Researcher: The target is a DUF5680 domain-containing protein from an Anaerolineae bacterium: MDLRELERFIILAREHTCLGRSRRLPPERPGAVEIVYREGSLSYRDSYFGQNRLIGQEVVRRAGTVVWGMNYLILIHDLPLAGEELAAFLQRAQLARYRERRLLGPHLFQERNLRYEDRNQGDLAFFQGETQVFYQQEELFRMHYCGGLVR

The starting antibody Fv, numbered sequentially along each chain, is: VH: EVQLVQSGAEVKKPGDSLKISCKGSGYTFTDHRIGWVRQKPGKGLEWMGIIAPKKGYTRYSPSSLGQVSISVDKSISTAYLQWSSLKASDTAMYYCARIPQYFVGGKFSSHFDYWGQGTLVTVSS VL: QSVLTQPPSVSAAPGQKVTISCSGSNSNIGNLFVSWYQQLPETAPKLLIYENDQRASGIPDRFSGSKSGTSATLGITGLQTGDEADYYCGTYDLSLSAGVFGTGTKVTVL

Computed backbone of the complex, before any changes:
């Protein structure tokens, strides 16, 4: 599986998840939330624990074999707005990146009082990065992530 | 066990002030939001507003903005709904309810998972 | 001018199925999660369904939720006399920047 095909699938899976088109499954791990998207022999699963502090993992399988993954840790601070409004902003910020058909590279997205900042190092095979969202100067959301190919 | 215990029923006159309470227990009070919901006699549920207790951020429905005040006292795990001048149209059952907030596939989920027993406020001439 | 509209009432015999619709718009149900609440007579509401189709803890699987477009549906199978209550959908509305409840549906068991 080449990296361009992998990137296309991850983007597609994340877009479907952002748009509410991915399927939520009964979890294999007690207390987890698990969301899946499938296309042919490819599957994407996002599995995590927690509510305001989340630890989770995305995994891509090809014909049942794991080929890629990403671990993440999210901190969500006390919000000065409804969570739904933060989620709508995050969706627009993420979809803006996916319209450029890329997962990595720096990304800045801003609307009025909300600012989304993402920065990372490496490539799809081996990467790490951080996402932050600010309301004015106050951090609302922070994610640390790392991932790559699994062989 | 998560519980929200509200203050007792109130009988008031138009123009009176009032502050009703909602005490949370069985969880870390500052980790969840509290919402207030009104139900006028024979009517449905009406979302009034919310408070995030840690820093006191509030959000009101258009119909409640400027009509009531929502506050917290974190030291006693208590949220409040307050009127400076009651009207007869404020006669209703008032519920507090807890709001969990978490991520699901890039979206927040927030709903009312635990409810107080209600405080009946009667405002009559 | 209710943001979320529900039928005023539905009824069925014990053991039957009822469905309750909740009609909204793209500023709410179309793009956001829907929850459902049961209010038994003289009691506080109780959460049944969250995130469109997830049952709250302790809720039997004869309660189900779904969403299509700008409408959500609560289903109750195996109807029991203890299910006589008012039922409300709830969500957030991005245009109002506030939460909203549906108009409510009374379920009567015949």
């Amino acid at each position: 599986m080449d990296l361009r095909e992998l990137e296309r699938f991850i983007i597609l899976a994340r877009e479907h998840t952002c748009l509410g088109r991915s399927r939520r499954l009964p979890p294999e791990r007690p207390g987890a939330v698990e969301i899946v998207y499938r296309e042919g022999s490819l599957s994407y699963r996002d599995s995590y624990f927690g509510q305001n502090r989340l630890i989770g993992q995305e995994v891509v399988r090809r014909a049942g074999t794991v080929v890629w993954g990403m671990n993440y840790l999210i901190l969500i601070h006390d919000l000065p707005l409804a969570g739904e409004e933060l989620a709508a902003f995050l969706q627009r910020a993420q979809l803006a990146r996916y319209r450029e058909r890329r997962l990595l590279g720096p990304h800045l997205f801003q609307e009025r009082n909300l600012r989304y900042e993402d920065r990372n190092q490496g490539d799809l095979a081996f990467f790490q990065g951080e996402t932050q969202v600010f309301y004015q100067q106050e951090e609302l959301f922070r994610m640390h992530y790392c991932g790559g190919l699994v062989r | 066990e998560v519980q929200l215990v509200q203050s007792g029923a109130e009988v008031k006159k138009p123009g009176d002030s009032l502050k009703i309470s909602c005490k949370g227990s069985g969880y870390t009070f500052t980790d969840h939001r509290i919402g207030w919901v009104r139900q006028k006699p024979g009517k449905g549920l009406e979302w009034m507003g919310i408070i995030a207790p840690k820093k006191g951020y509030t959000r009101y429905s258009p119909s409640s903005l400027g009509q009531v005040s929502i506050s917290v006292d974190k030291s006693i795990s208590t949220a409040y709904l307050q009127w400076s001048s009651l009207k007869a149209s404020d006669t209703a059952m008032y519920y507090c309810a807890r709001i969990p907030q978490y991520f699901v596939g890039g979206k927040f989920s927030s709903h009312f998972d635990y409810w107080g027993q209600g405080t009946l406020v009667t405002v009559s001439s | 001018q209710s943001v979320l509209t529900q039928p005023p009432s539905v009824s069925a015999a014990p053991g039957q199925k009822v469905t309750i619709s909740c009609s909204g718009s793209n500023s709410n149900i179309g793009n956001l999660f829907v929850s459902w609440y049961q209010q038994l007579p003289e009691t506080a509401p109780k959460l049944l369904i969250y995130e469109n189709d997830q049952r709250a803890s302790g809720i039997p699987d004869r309660f189900s939720g779904s969403k299509s477009g700008t409408s959500a549906t609560l289903g109750i199978t195996g109807l029991q006399t203890g299910d006589e209550a008012d039922y409300y959908c709830g969500t957030y509305d991005l245009s109002l920047s506030a939460g909203v409840f549906g108009t409510g549906t009374k379920v009567t068991v015949l």

Modeller: Every structure and binding outcome here is a computational prediction, not a measurement.

Researcher: Heavy F103 packs against target I76, L90 and F141. Does F103->W make a stronger partner?

Modeller: Yes, a stronger one is predicted, and it becomes the current lead. Tryptophan keeps those contacts and adds target L54 and A87, while its backbone hydrogen bond moves from target Y48 to Q51. The larger ring probably fills this hydrophobic patch better.

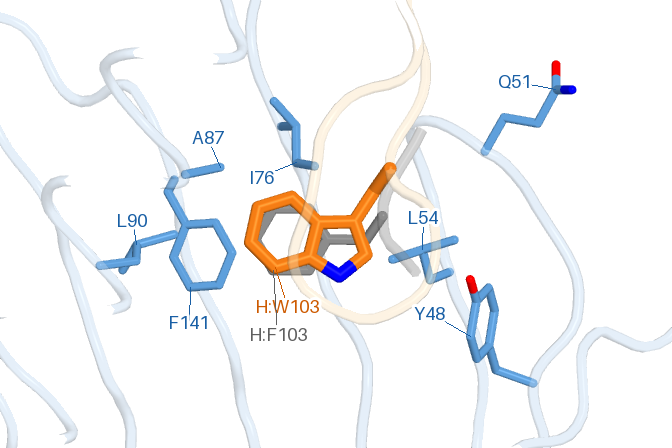
Heavy F103->W near target L54, I76, A87 and L90, with the old side chain gray, the new one orange and the target blue. Each close-up shows one of several predicted models, with close polar atoms joined by dashes; the description keeps to bonds found in a majority of the models.

Researcher: Heavy F108 rests on target I76, L79 and G83, light L32 touches target E84, and light S97 hydrogen-bonds to target E85. Would heavy F108->L + light L32->I + light S97->N improve the binder?

Modeller: Probably not; it looks far worse. Leucine loses I76 and L79, asparagine loses the hydrogen bond, and isoleucine still touches E84. Heavy W103 also leaves target I76 and A87. Looser hydrophobic packing may be responsible, though the swaps aren't separated.

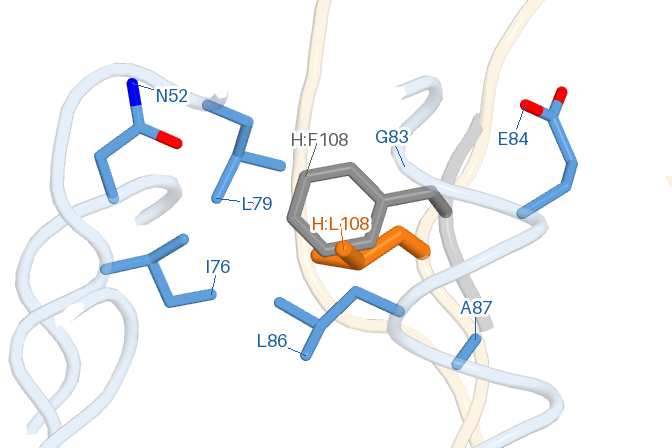
Heavy F108->L near target I76, L79, G83 and L86.

Researcher: Heavy Q101 grazes target N52 and G83, W103 fills its patch, and G105's backbone bonds to target Y48. Is heavy Q101->E + W103->F + G105->L a help or a hindrance?

Modeller: Neither, as modelled. Leucine adds packing on target R24 and V33, but phenylalanine gives up A87 and F141. Glutamate hydrogen-bonds to N52 and G83 yet sits near the like charge of target E84. Gains and losses may cancel.

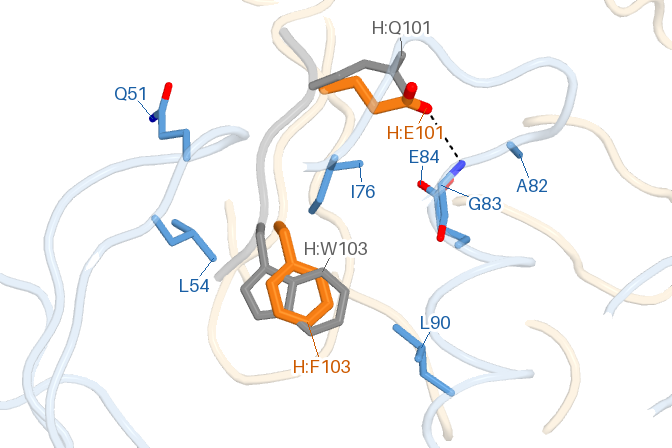
Heavy W103->F and Q101->E near target L54, I76, E84 and L90.

Researcher: Heavy A52 just brushes target D78, while heavy Y57 packs on target L79 and P80 and hydrogen-bonds to E138. Does A52->H + Y57->A strengthen binding?

Modeller: No, the prediction is much weaker. Histidine finds no steady contact, and alanine hardly reaches L79 and P80. Uncovering that target loop is a likely cost, though the histidine could contribute.

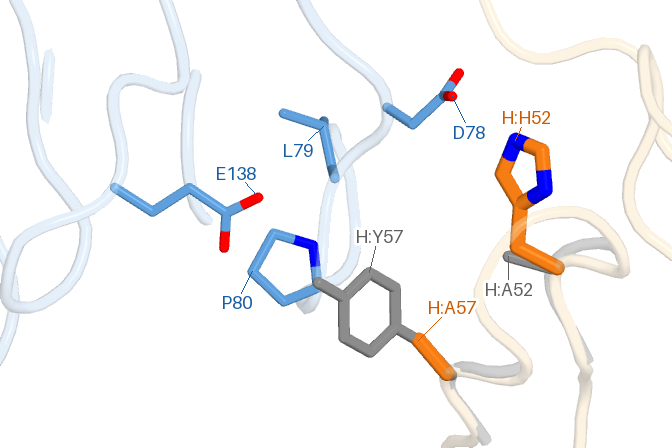
Heavy Y57->A and A52->H near target D78, L79, P80 and E138.

Researcher: Heavy G105 offers only its backbone bond to target Y48, and heavy F108 lies on target I76, L79 and G83. Would G105->L + F108->W make the binder better?

Modeller: Probably, yes, and this variant becomes the current lead. Leucine keeps the bond and packs on target R24, V33 and I35. Tryptophan retains the old contacts and adds target E84. Both plausibly bury more surface, so neither gets sole credit.

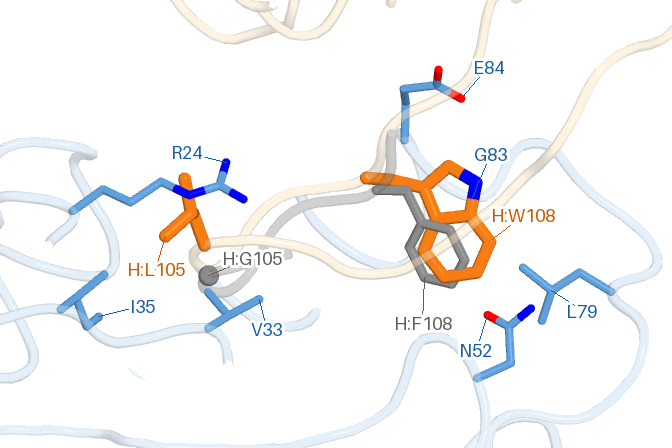
Heavy F108->W and G105->L near target R24, V33, I35, L79 and E84.

Researcher: Heavy Y57 now lies on target P80 and L81. Light Y92 packs on target A82, E84 and E85, hydrogen-bonding to E85. What's your verdict on heavy Y57->F + light Y92->W?

Modeller: No real change is predicted. Phenylalanine preserves the packing, and tryptophan keeps A82 and E84. Target E85 loses its hydrogen bonds to light 92 and S97 but gains a salt bridge with heavy R59, which may compensate.

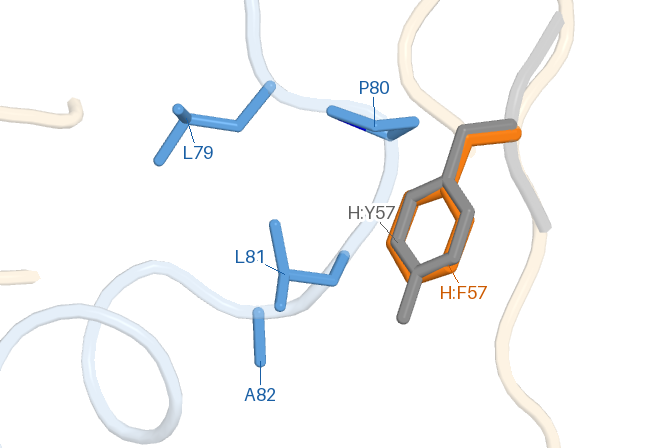
Heavy Y57->F near target P80 and L81.

Researcher: Those tyrosines remain, then, and light G99 has no steady contact. Does heavy Y57->R + light Y92->F + light G99->R give a stronger partner?

Modeller: No, an equivalent one in the prediction. Heavy R57 packs on target P80, bonds to D78's backbone and pairs with E138. Light F92 keeps its packing, and light R99 pairs with target E84. However, heavy R33 and S110 lose hydrogen bonds to target L81 and E84, perhaps offsetting the new salt bridges.

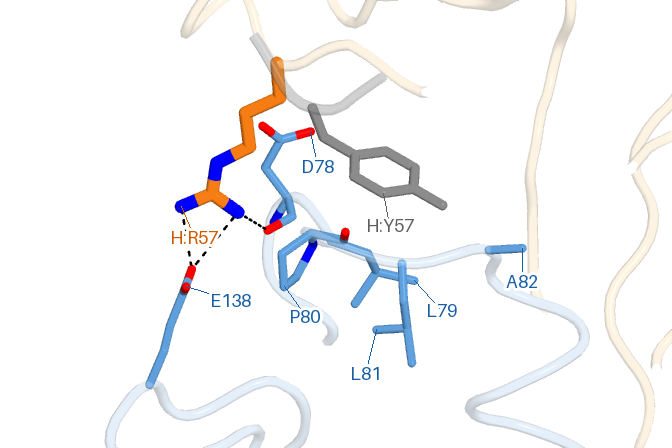
Heavy Y57->R near target D78, P80 and E138.

Researcher: Would light Y92->F alone, removing the hydroxyl that bonds to target E85, be an improvement?

Modeller: Probably not; it looks unchanged. The ring still covers target A82, E84 and E85, and heavy R59 again pairs with E85. The hydroxyl seems dispensable.

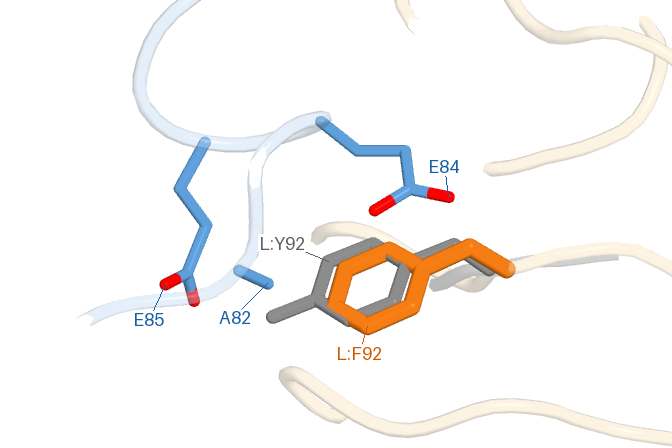
Light Y92->F near target A82, E84 and E85.

Researcher: Heavy Q101's backbone bonds to target N52, heavy W103 packs on target L54, I76, A87 and L90, and light N31 has no steady contact. Does heavy Q101->N + heavy W103->F + light N31->D help or hinder?

Modeller: Neither, by the prediction. Asparagine keeps the bond, and aspartate stays unengaged. Phenylalanine loses target A87 and the backbone bond to Q51. The contacts don't explain why that costs so little when tryptophan helped earlier.

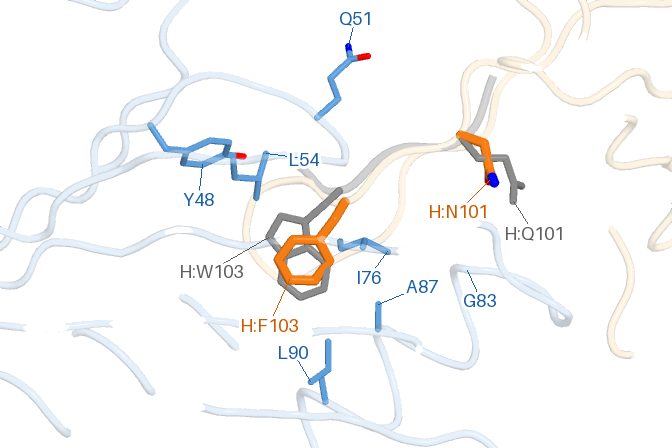
Heavy W103->F and Q101->N near target Q51, L54, I76, A87 and L90.

Researcher: Heavy Y57 covers target P80 and L81, and heavy L105 covers target R24, V33 and I35. Does Y57->V + L105->K make a stronger partner?

Modeller: No, a far weaker one is predicted. Valine reaches only P80. Lysine turns toward target T17 and D46 and forms a salt bridge with E58, abandoning R24, V33 and the backbone bond to Y48. The bridge apparently cannot repay the combined losses.

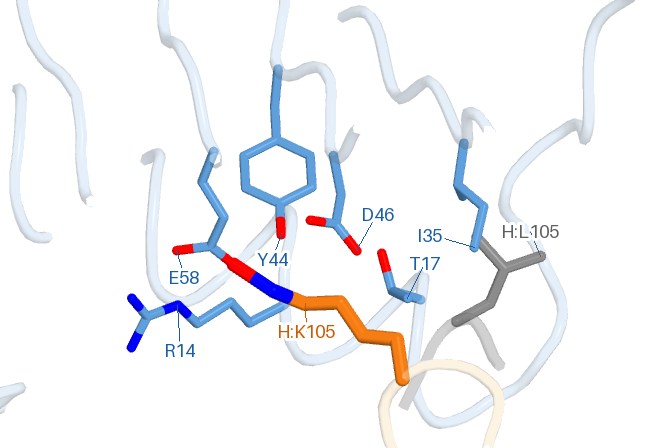
Heavy L105->K near target T17, I35, D46 and E58, with the old binder laid onto the new pose.

Researcher: Heavy V104 skims target R24 and Y48, beside L105, and heavy W108 spans target I76, L79, G83 and E84. Would heavy V104->F + L105->E + W108->H be better?

Modeller: Probably not; it looks much worse, and the pose shifts. Phenylalanine packs on Y48, but glutamate lands near negatively charged target D46, and histidine loses I76 and L79. Repulsion and lost packing are both plausible causes.

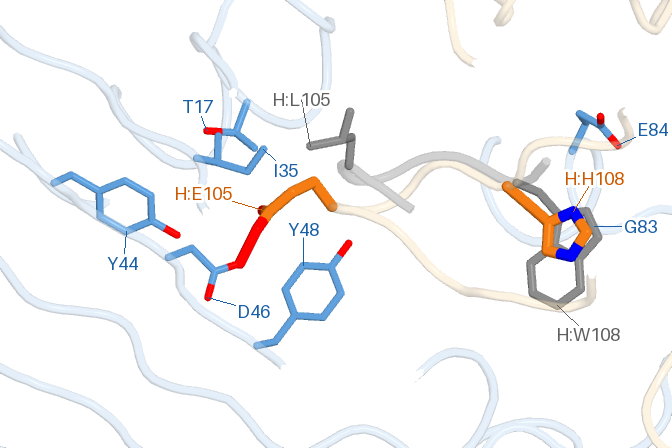
Heavy L105->E and W108->H near target I35, D46, G83 and E84.

Researcher: Heavy R33 hydrogen-bonds to the backbone of target L79 and L81, and light Y92 covers target A82, E84 and E85. How do you judge heavy R33->Q + light Y92->S?

Modeller: A predicted hindrance. Glutamine makes no steady contact, and serine touches only E84, though with a hydrogen bond. Losing arginine's reach, the aromatic ring, or both could explain it.

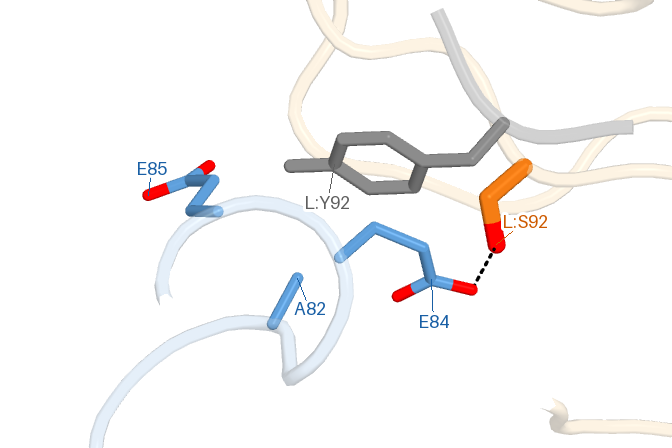
Light Y92->S near target A82, E84 and E85.

Researcher: Heavy Y102 leans on target Q51. Does Y102->W strengthen binding?

Modeller: No, predicted binding is about equal. Tryptophan still packs only on Q51, while heavy S110 loses its bond to target E84. The extra bulk seems to find nothing more to cover.

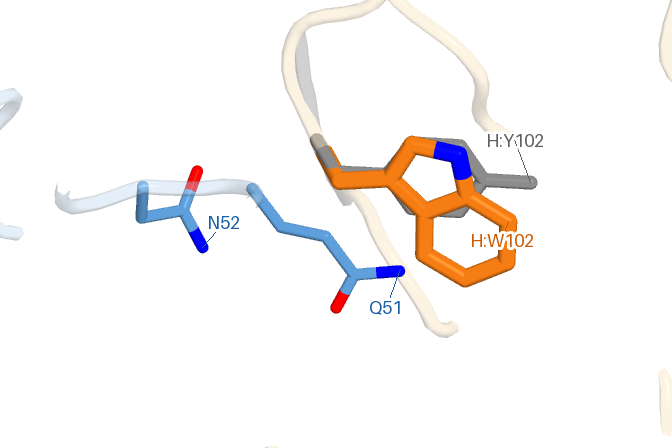
Heavy Y102->W near target Q51 and N52.

Researcher: Heavy P100 has no steady contact, heavy Q101's backbone bonds to target N52, and light L32 touches target E84. Would heavy P100->N + heavy Q101->E + light L32->N improve things?

Modeller: Probably, yes; this becomes the current lead. Neither new heavy residue holds a steady contact, and light N32 still touches E84. Elsewhere, target R23 gains a salt bridge with light D53 and packing from heavy L105, which leaves target I35. Heavy R33 loses its bond to target L79. Removing proline might let the loop settle differently, but the swapped residues' contacts don't explain the gain.

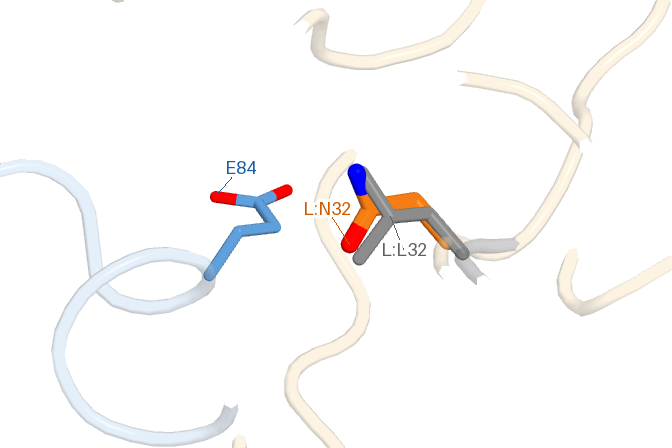
Light L32->N near target E84.

Researcher: Light G99 still has no steady contact. Is G99->R alone a help or a hindrance?

Modeller: Neither, really, as modelled. Arginine pairs with target E84, but light D53 loses its bridge to target R23. One salt bridge seems to be traded for another.

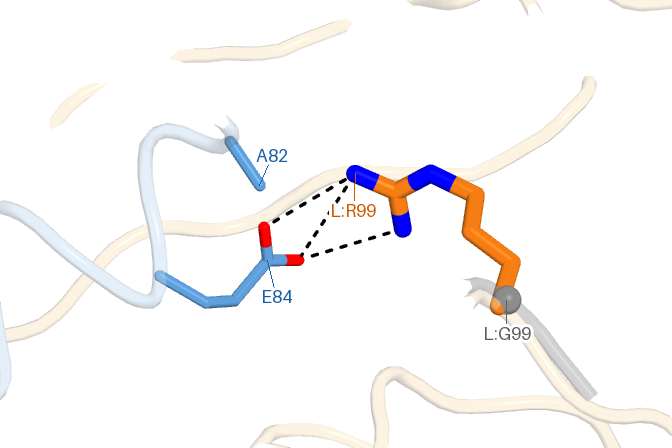
Light G99->R near target A82 and E84.

Researcher: Which design is best overall?

Modeller: The one carrying heavy P100->N + Q101->E + F103->W + G105->L + F108->W and light L32->N, predicted to bind far better than the start: VH: EVQLVQSGAEVKKPGDSLKISCKGSGYTFTDHRIGWVRQKPGKGLEWMGIIAPKKGYTRYSPSSLGQVSISVDKSISTAYLQWSSLKASDTAMYYCARINEYWVLGKWSSHFDYWGQGTLVTVSS VL: QSVLTQPPSVSAAPGQKVTISCSGSNSNIGNNFVSWYQQLPETAPKLLIYENDQRASGIPDRFSGSKSGTSATLGITGLQTGDEADYYCGTYDLSLSAGVFGTGTKVTVL

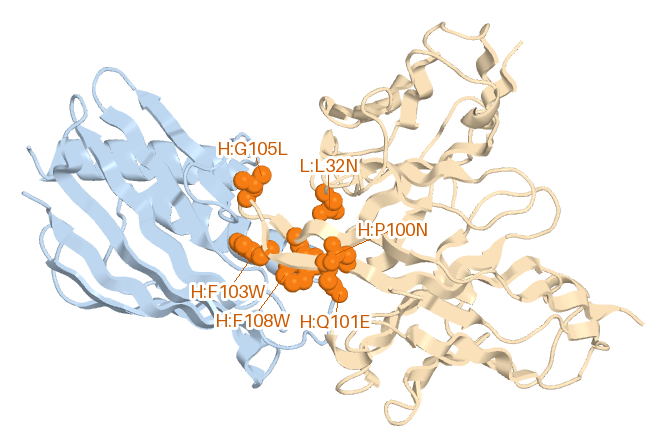
The final complex, target pale blue and binder pale orange, with side chains that differ from the start as orange spheres.

Researcher: What does this target want from a binder?

Modeller: The predictions favor large aromatics at heavy 103 and 108, covering target I76, L79, A87 and L90, and leucine at heavy 105, with its backbone bonded to target Y48. Only tryptophan at 103 shows its benefit in isolation.

Around the target's D78 to L81 loop, they favor arginine at heavy 33 and a large side chain at heavy 57, whether tyrosine, phenylalanine or arginine. Target E84 and E85 suit an aromatic at light 92, with hydrogen bonds from heavy S110 and light S97. Light E51 and D53 complement target R24 and R23, and heavy K55 pairs with target E138.

The predictions argue against small residues at heavy 57 or light 92, shrinking heavy 108, charging heavy 105 and replacing heavy R33, although each comes from combined swaps. An added salt bridge or a bigger ring offers little when it displaces another contact or covers nothing new.